# Designing a minibinder against endoribonuclease YbeY

The starting design was a 74-residue minibinder, modelled with its first strand paired along a strand of endoribonuclease YbeY from Candidatus Mycoplasma haemohominis. All structures here were predicted, and every statement about binding was computed from them rather than measured.

Target sequence: MDNYLERIFLIFLNRFNLINRKLFVEIGIFEADVIRKLNKRYRGKDLETDVLSFPMEPQSGEKLLGAVYFCYSIIENKYEDVLFGFCFLFAHSLLHLIGYEHNEEMFSIQDEIIREVFE

Starting binder sequence: RILGFIVLALTDDGVIFLIRNRKGAPKFAVIDRRGRIIKEVPDDNEDMQKLLRLLESDDPDIEEIIEAVKKLFQ

Folding the sequences together gives this model.
Amino acid sequence: MDNYLERIFLIFLNRFNLINRKLFVEIGIFEADVIRKLNKRYRGKDLETDVLSFPMEPQSGEKLLGAVYFCYSIIENKYEDVLFGFCFLFAHSLLHLIGYEHNEEMFSIQDEIIREVFE
Amino acid sequence: RILGFIVLALTDDGVIFLIRNRKGAPKFAVIDRRGRIIKEVPDDNEDMQKLLRLLESDDPDIEEIIEAVKKLFQ
Repeated sequence: MDNYLERIFLIFLNRFNLINRKLFVEIGIFEADVIRKLNKRYRGKDLETDVLSFPMEPQSGEKLLGAVYFCYSIIENKYEDVLFGFCFLFAHSLLHLIGYEHNEEMFSIQDEIIREVFE
Repeated sequence: RILGFIVLALTDDGVIFLIRNRKGAPKFAVIDRRGRIIKEVPDDNEDMQKLLRLLESDDPDIEEIIEAVKKLFQ
């Protein structure tokens, strides 16, 4: 799984001309009880969710793009292929970290990244 | 609980990973793009121990985790 997440990150950074920014991203994989507590604390929602994304505020010199926290059990139940599920959601989360909202453009870019990773 | 923790970074030499391993492997290591371990973080490293405690919480504090990661990664 680590190799696929690395490839997604490289494709994403190249797509947006961010390769030379020396950015990093934090990734956590948690059980549902922890995700529920995080969702409640930081989003005001006492529910499980498949992924939470926490963008960093843009500042001069800031290298951390943000944090992406996955719920393993929801991804396992939602996707027949768990590896694909993680990759799909990671590409989605990276786009959110740079300010994309759910729209046709975002989903199109997400699909491009996923096709390149698995082809 | 936490099942995995990864920091992905791009450097001049490649991508660096910080990976929590469950047993039989380094708890955190910096690995280049070729899979070579460049650096291992010792188990008794004070900053590593703080990060591990934060990650093992059943209600983790995201800001504290972020700051602990920044301190280790520099």

Binder L3, G4, I6 and L8 made backbone hydrogen bonds with target I29, I27 and V25, while L8 and L10 lay against a largely hydrophobic patch that included target L5, F9 and L13. Further along, binder D58 and D59 formed salt bridges with target K37 and R41, and the second helix rested on target Y42, F54, M56 and L64.

Each step mutated the baseline, meaning the best binder up to that point, and was compared with it.

## 1. L55→Q

Given L55→Q, the model expected diminished binding. Binder L55, in the first helix, had only grazed target F30, and glutamine made no consistent contact. The salt bridge from binder R33 to target E6 also disappeared. A polar amide may suit this spot less than leucine, though so faint a contact explained little. The baseline kept L55.

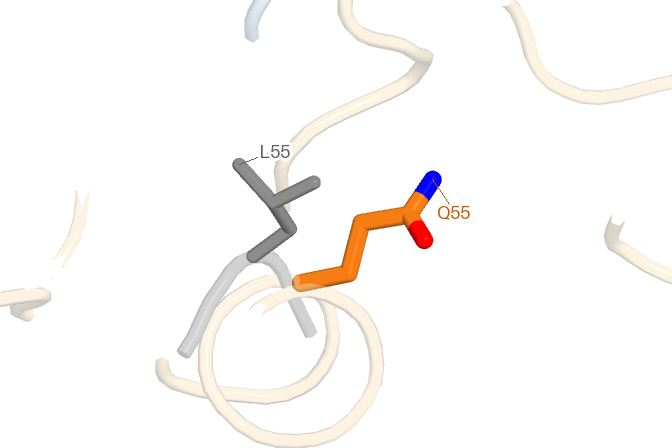
Close-up of L55→Q, with the old side chain in gray and the new one in orange; target residues, blue in these views, are too distant to appear here. These views use one predicted model apiece and draw its polar contacts as dashes; the text follows the consensus of the predictions, so the two can differ.

## 2. R1→K

In the R1→K variant, the predicted hold on the target was essentially unchanged. At the binder's N-terminus, lysine preserved the backbone hydrogen bond to target E31 but gave up arginine's packing against it. That packing apparently mattered little, and the baseline stayed as it was.

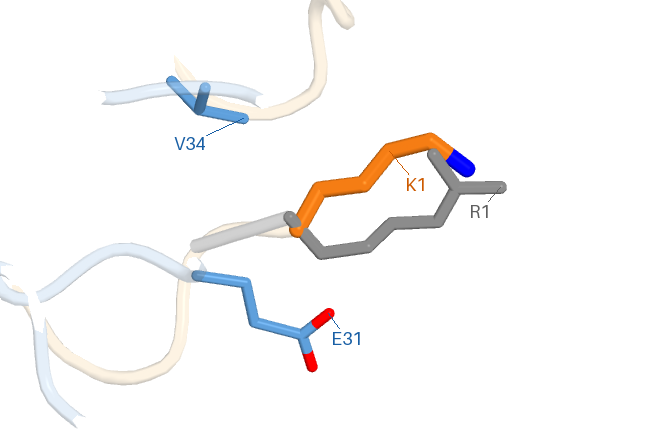
R1→K beside target E31 and V34.

## 3. A9→Y

A9→Y, in the binder's first strand, disfavored binding in the model. Both alanine and tyrosine lay against target F24, so the large ring found no additional partner. The contacts did not account for the decline, although extra bulk may be awkward here. The mutation was dropped.

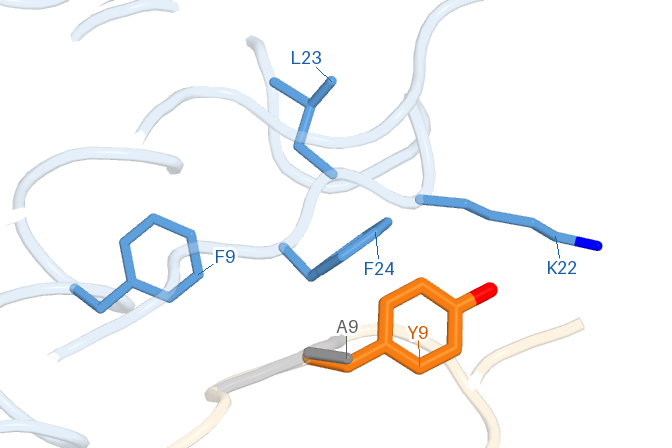
A9→Y with target F9, K22, L23 and F24.

## 4. I66→R

As a result of I66→R, predicted affinity increased. Isoleucine, in the binder's second helix, had packed against target M56 and L64. Arginine kept both contacts and added hydrogen bonds to the backbone of target F54 and P55.

Arginine's long aliphatic stem can stand in for a hydrophobic residue while its tip donates hydrogen bonds to carbonyls. That combination probably outweighed the loss of binder D58's backbone hydrogen bond to target K37 and of binder I62's packing on target L38 and Y69. R66 entered the baseline.

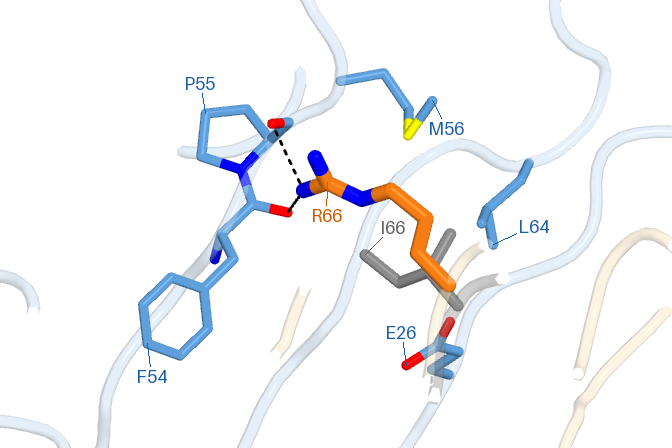
I66→R among target E26, F54, P55, M56 and L64.

## 5. L8→F + R33→N + E63→M

With L8→F + R33→N + E63→M, the model expected greatly diminished binding. It could not place the binder reliably, so the new contacts were unknown. Binder L8 had nestled among target L5, F9, V25 and I27, R33 had paired with target E6, and E63 had no regular partner in this baseline. Crowding by phenylalanine and loss of the salt bridge were both plausible causes. None of the three was kept.

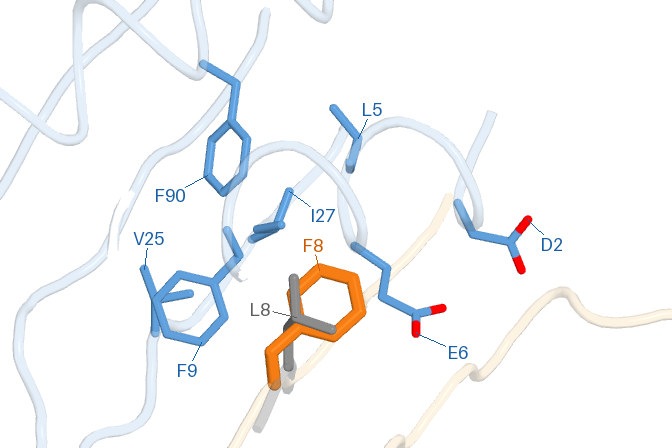
L8→F with nearby target residues, including L5, F9, V25, I27 and F90.

## 6. R1→N + I2→R + F17→H

In the R1→N + I2→R + F17→H variant, the modelled hold on the target was weaker. Binder position 1 lost its backbone hydrogen bond and salt bridge with target E31. Position 2 exchanged packing on target F30 for a glancing contact with E31, and position 17, in the second strand, drew back from target D2.

The binder also shifted, so that its I6 replaced L3 in bonding to the backbone of target I29. Loosening the N-terminus may have let the strand slip. The baseline was retained.

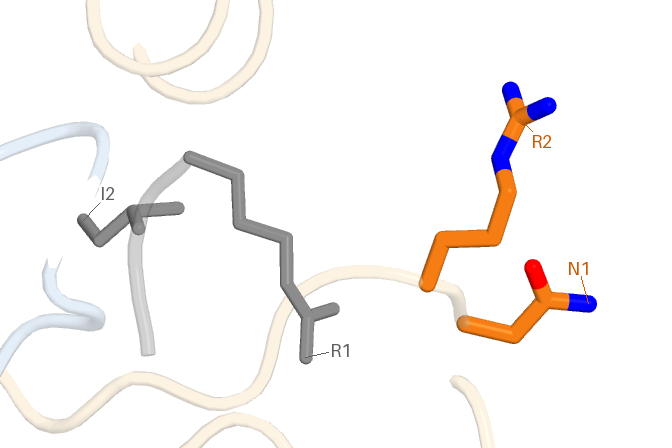
R1→N + I2→R, with the old binder laid onto the new pose and no target residue near enough to draw.

## 7. I6→M + F17→V + D59→E

Together, I6→M + F17→V + D59→E had a roughly neutral influence on predicted binding. Binder M6 kept the backbone bond to target I27 and added packing against I27 and D2, whereas the smaller V17 no longer reached target D2. Binder E59 touched target K37 and R41 but lacked aspartate's salt bridge to R41. Gains and losses may have cancelled, and the set was not adopted.

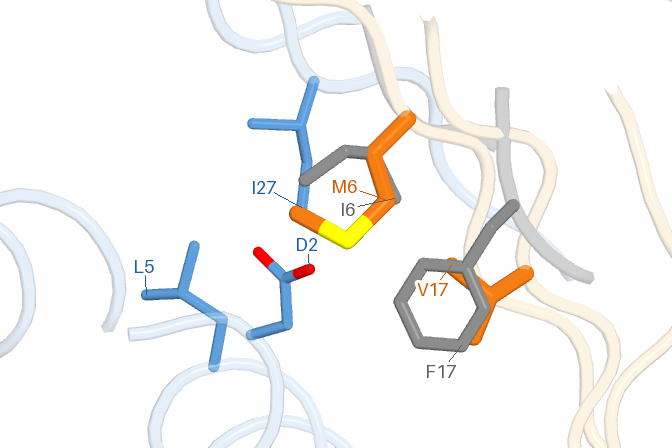
I6→M + F17→V near target D2, L5 and I27.

## 8. L3→V + L55→Y + D61→E

As a result of L3→V + L55→Y + D61→E, computed affinity decreased. Binder L3 had bonded to the backbone of target I29 and packed against I29, F30, E31 and Y72; valine merely brushed I29 and E31. Binder E61 lost the loop salt bridge that D61 had made with target R41.

Binder Y55 did gain a hydrogen bond to target E26 and packing on E26, G28 and F30. Frayed strand pairing may have outweighed this, since binder R1's backbone bond to target E31 went too. All three mutations were discarded.

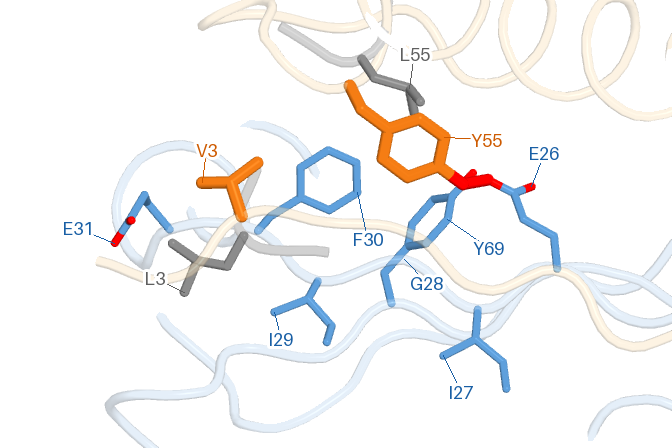
L3→V + L55→Y with target residues including E26, G28, I29, F30 and E31.

## 9. R1→L + L8→W + A9→V

Given R1→L + L8→W + A9→V, the model expected poorer binding. Binder L1 lost contact with target E31, while V9 still touched target F24. The binder moved: W8 bonded to the backbone of target I27 instead of V25 and left F9 behind, and binder L3 came away from target I29. Tryptophan may have been too large for leucine's site, although its effect was not isolated. The baseline stood.

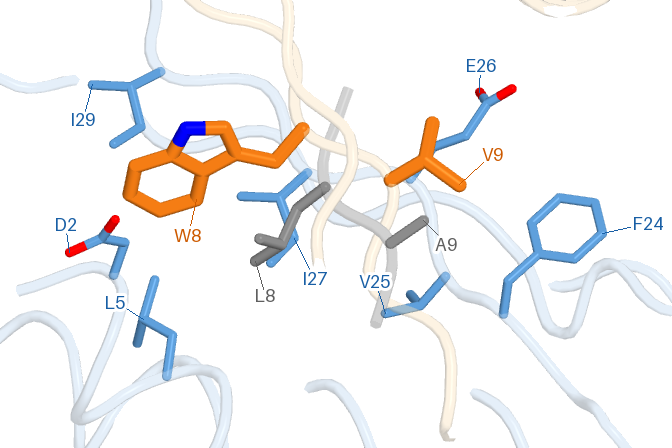
L8→W + A9→V, with the old binder laid onto the new pose, near target residues including L5, F24, V25, I27 and I29.

## 10. I62→V

In the I62→V variant, the predicted grip on the target was about the same. At the start of the binder's second helix, valine reproduced isoleucine's backbone hydrogen bond to target Y42 and its packing on Y42 and F54. The extra carbon of isoleucine seemed dispensable, and the baseline did not change.

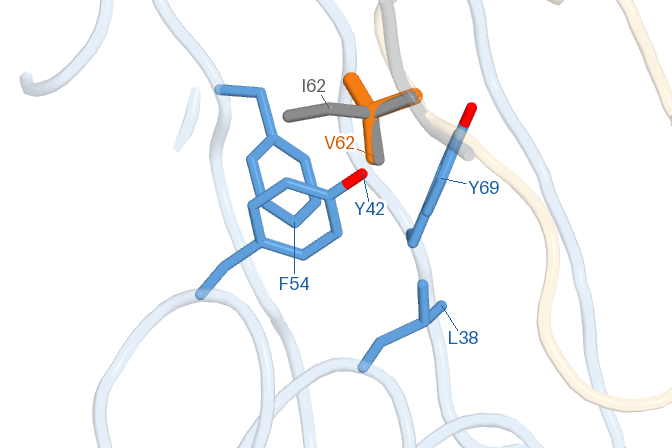
I62→V beside target L38, Y42, F54 and Y69.

## 11. R1→H + S57→W + V69→S

R1→H + S57→W + V69→S strongly disfavored binding in the model. No trustworthy arrangement of the complex emerged. Previously, binder R1 had paired with target E31, loop residue S57 had skimmed target V34, and V69 in the second helix had rested on target E26. A bulky ring in the loop or a polar residue in the helix could have been disruptive, but the cause remained unresolved. The set was rejected.

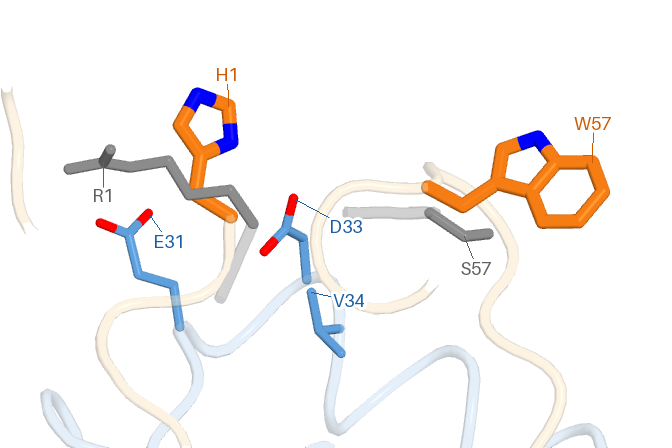
R1→H + S57→W near target E31, D33 and V34.

## 12. R1→H + V7→F + D61→N

As a result of R1→H + V7→F + D61→N, predicted affinity fell sharply. Binder H1 kept the backbone bond to target E31 and added one to D33, and F7 touched target E26 as well as F24. However, the salt bridges from binder position 1 to target E31 and from position 61 to target R41 both vanished, as expected for largely uncharged replacements. Binder D59 and P60 also lost packing on target K37 and V34, respectively. These losses may have contributed, though they hardly explained so large a drop. Nothing was carried forward.

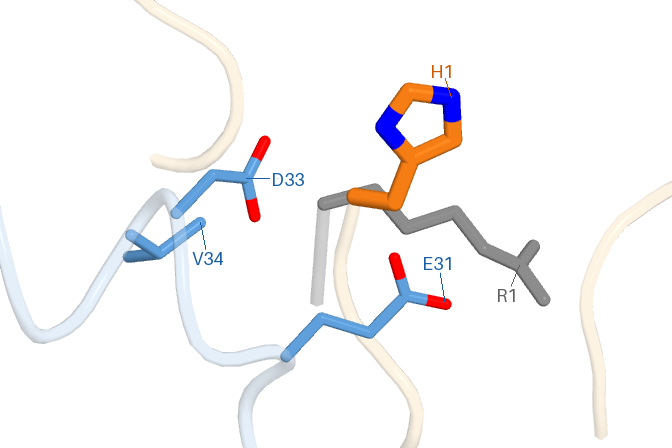
R1→H with target E31, D33 and V34.

## 13. I2→Y + G4→T + I19→K

Given I2→Y + G4→T + I19→K, the model expected improved binding. Binder Y2 took over isoleucine's packing on target F30. T4 kept glycine's backbone bond to target I29 and added packing against it; threonine also suits a strand better than flexible glycine does. In the binder's second strand, where I19 had lacked a steady partner, K19 formed a salt bridge with target D2.

Binder L10 also gained a backbone bond to target L23, extending the strand pairing. Any of these changes could have helped, and all three mutations joined the baseline.

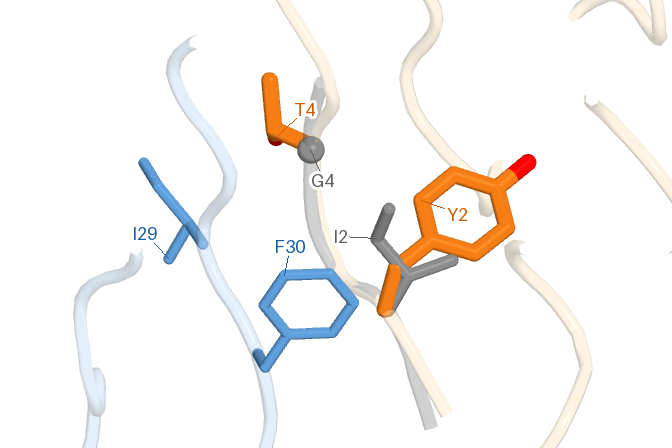
I2→Y + G4→T against target I29 and F30.

## 14. L3→T

In the L3→T variant, the computed hold on the target was little changed. Binder T3 retained the backbone bond and packing with target I29 but lost leucine's contacts with F30, E31 and Y72. Elsewhere, binder D58 left target K37 and approached the like-charged D33. Since valine in step 8 had lost the I29 bond, backbone pairing may matter more here than side-chain reach. L3 stayed in the baseline.

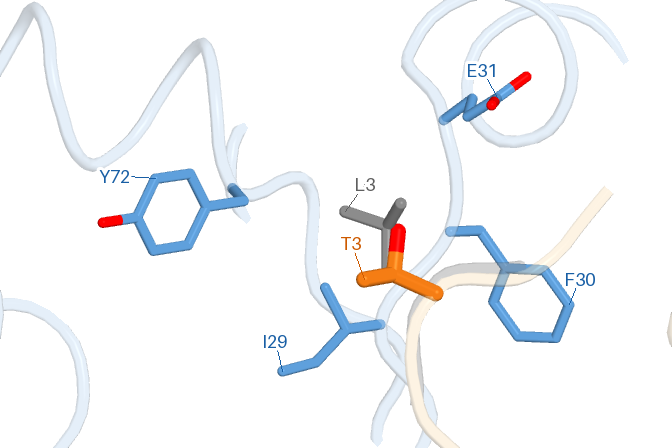
L3→T alongside target I29, F30, E31 and Y72.

## 15. L3→F + K19→R + I65→F

L3→F + K19→R + I65→F heavily disfavored predicted binding. The binder's position was too uncertain for new contacts to be read. Binder L3 had paired with target I29, K19 with target D2, and I65 in the second helix had lain lightly against target E26 and Y69. Arginine preserved the charge, so crowding by either phenylalanine seemed a likelier, though untested, explanation. The baseline was kept.

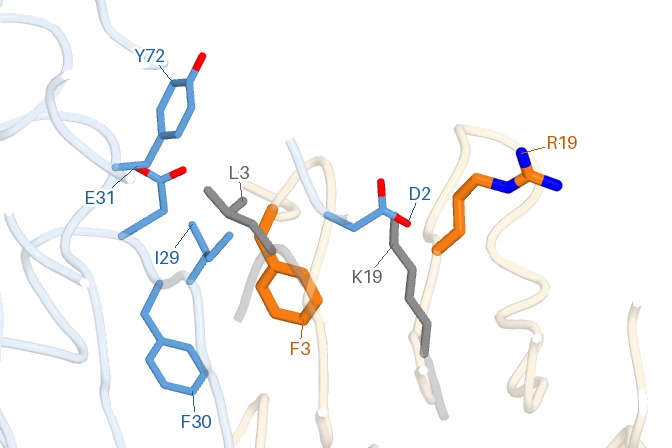
L3→F + K19→R with target D2, I29, F30, E31 and Y72.

## 16. I6→M + L8→I + I62→V

As a result of I6→M + L8→I + I62→V, modelled affinity rose. Binder M6 added packing on target D2, L5 and I27 to its backbone bond with I27. I8 kept the backbone bond to target V25 and packing on L5, F9 and I27, losing only its packing on V25. Binder V62 again matched isoleucine at target Y42 and F54. Elsewhere, binder R1 lost its backbone bond to target E31.

Because I62→V alone had been neutral on an earlier baseline, the strand mutations were the likelier contributors. Flexible methionine and strand-favoring isoleucine may have fitted the hydrophobic patch well together, but neither was tested alone. All three were carried forward.

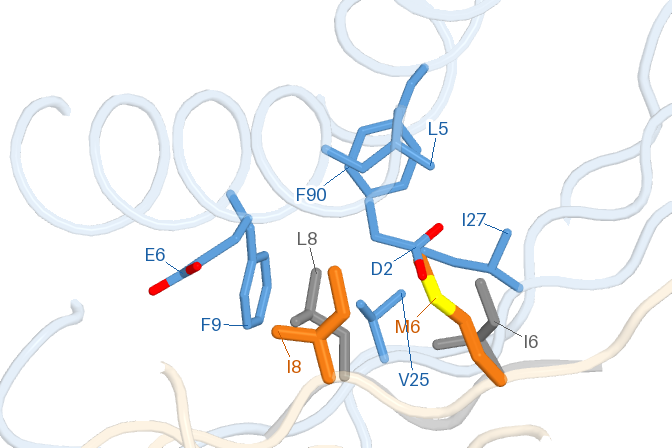
I6→M + L8→I among target residues including D2, L5, F9, V25 and I27.

## 17. R1→K + L10→M + M48→I

Given R1→K + L10→M + M48→I, the model expected much weaker binding. Binder K1 lost the salt bridge to target E31. Binder L10 had packed on target L10, I19 and K22 and bonded to the backbone of L23, whereas methionine touched only target F9. Position 48, in the binder's first helix, had no stable target contact either way.

The binder shifted, and its Y2 and L3 left target F30 and I29. As R1→K had earlier been tolerated alone, suspicion fell on L10→M or an internal effect of M48→I. The set was dropped.

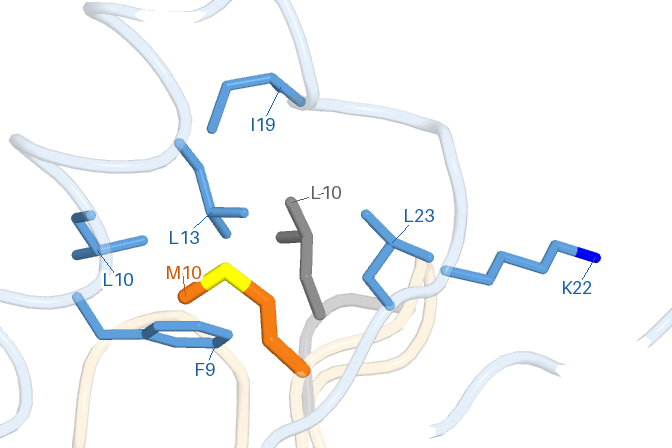
L10→M with target F9, L10, L13, I19, K22 and L23.

## The resulting design

The best design came from step 16 and carried I2→Y + G4→T + I6→M + L8→I + I19→K + I62→V + I66→R. Its interface was modelled with confidence, and its predicted binding was far better than that of the start.

Final binder sequence: RYLTFMVIALTDDGVIFLKRNRKGAPKFAVIDRRGRIIKEVPDDNEDMQKLLRLLESDDPDVEEIREAVKKLFQ

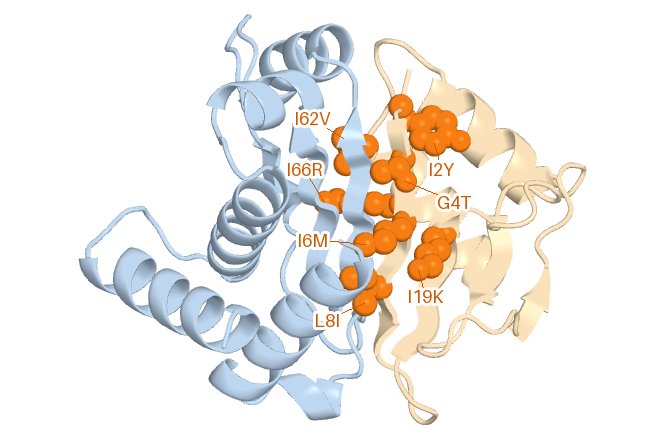
The whole final complex, with the target in pale blue, the binder in pale orange and side chains that differ from the start as orange spheres.

## What the target wants from a binder

The predictions favored a strand held in register, with binder positions 3, 4, 6, 8 and 10 bonded to the backbone of target I29, I27, V25 and L23. The best design had threonine at 4, alanine at 9 and medium-sized aliphatic side chains at 6, 8 and 10, facing target L5, F9, L10, I19 and I27. Position 3 accepted leucine or threonine.

In the second helix, the clearest single predicted gain was arginine at 66, which packed on target M56 and L64 while bonding to the backbone of F54 and P55. Valine or isoleucine served at 62, against target Y42 and F54. The favored design also matched charges, with binder R1, K19, R33 and K70 opposite target E31, D2, E6 and E62, and aspartates at 58, 59 and 61 opposite target K37 and R41.

The predictions argued against tyrosine at binder position 9 and glutamine at 55. With less certainty, because the mutations came in groups, they also argued against aromatic rings at 3, 7 and 8, removing the charges that face target E31 and R41, and changes that pulled the strand out of register.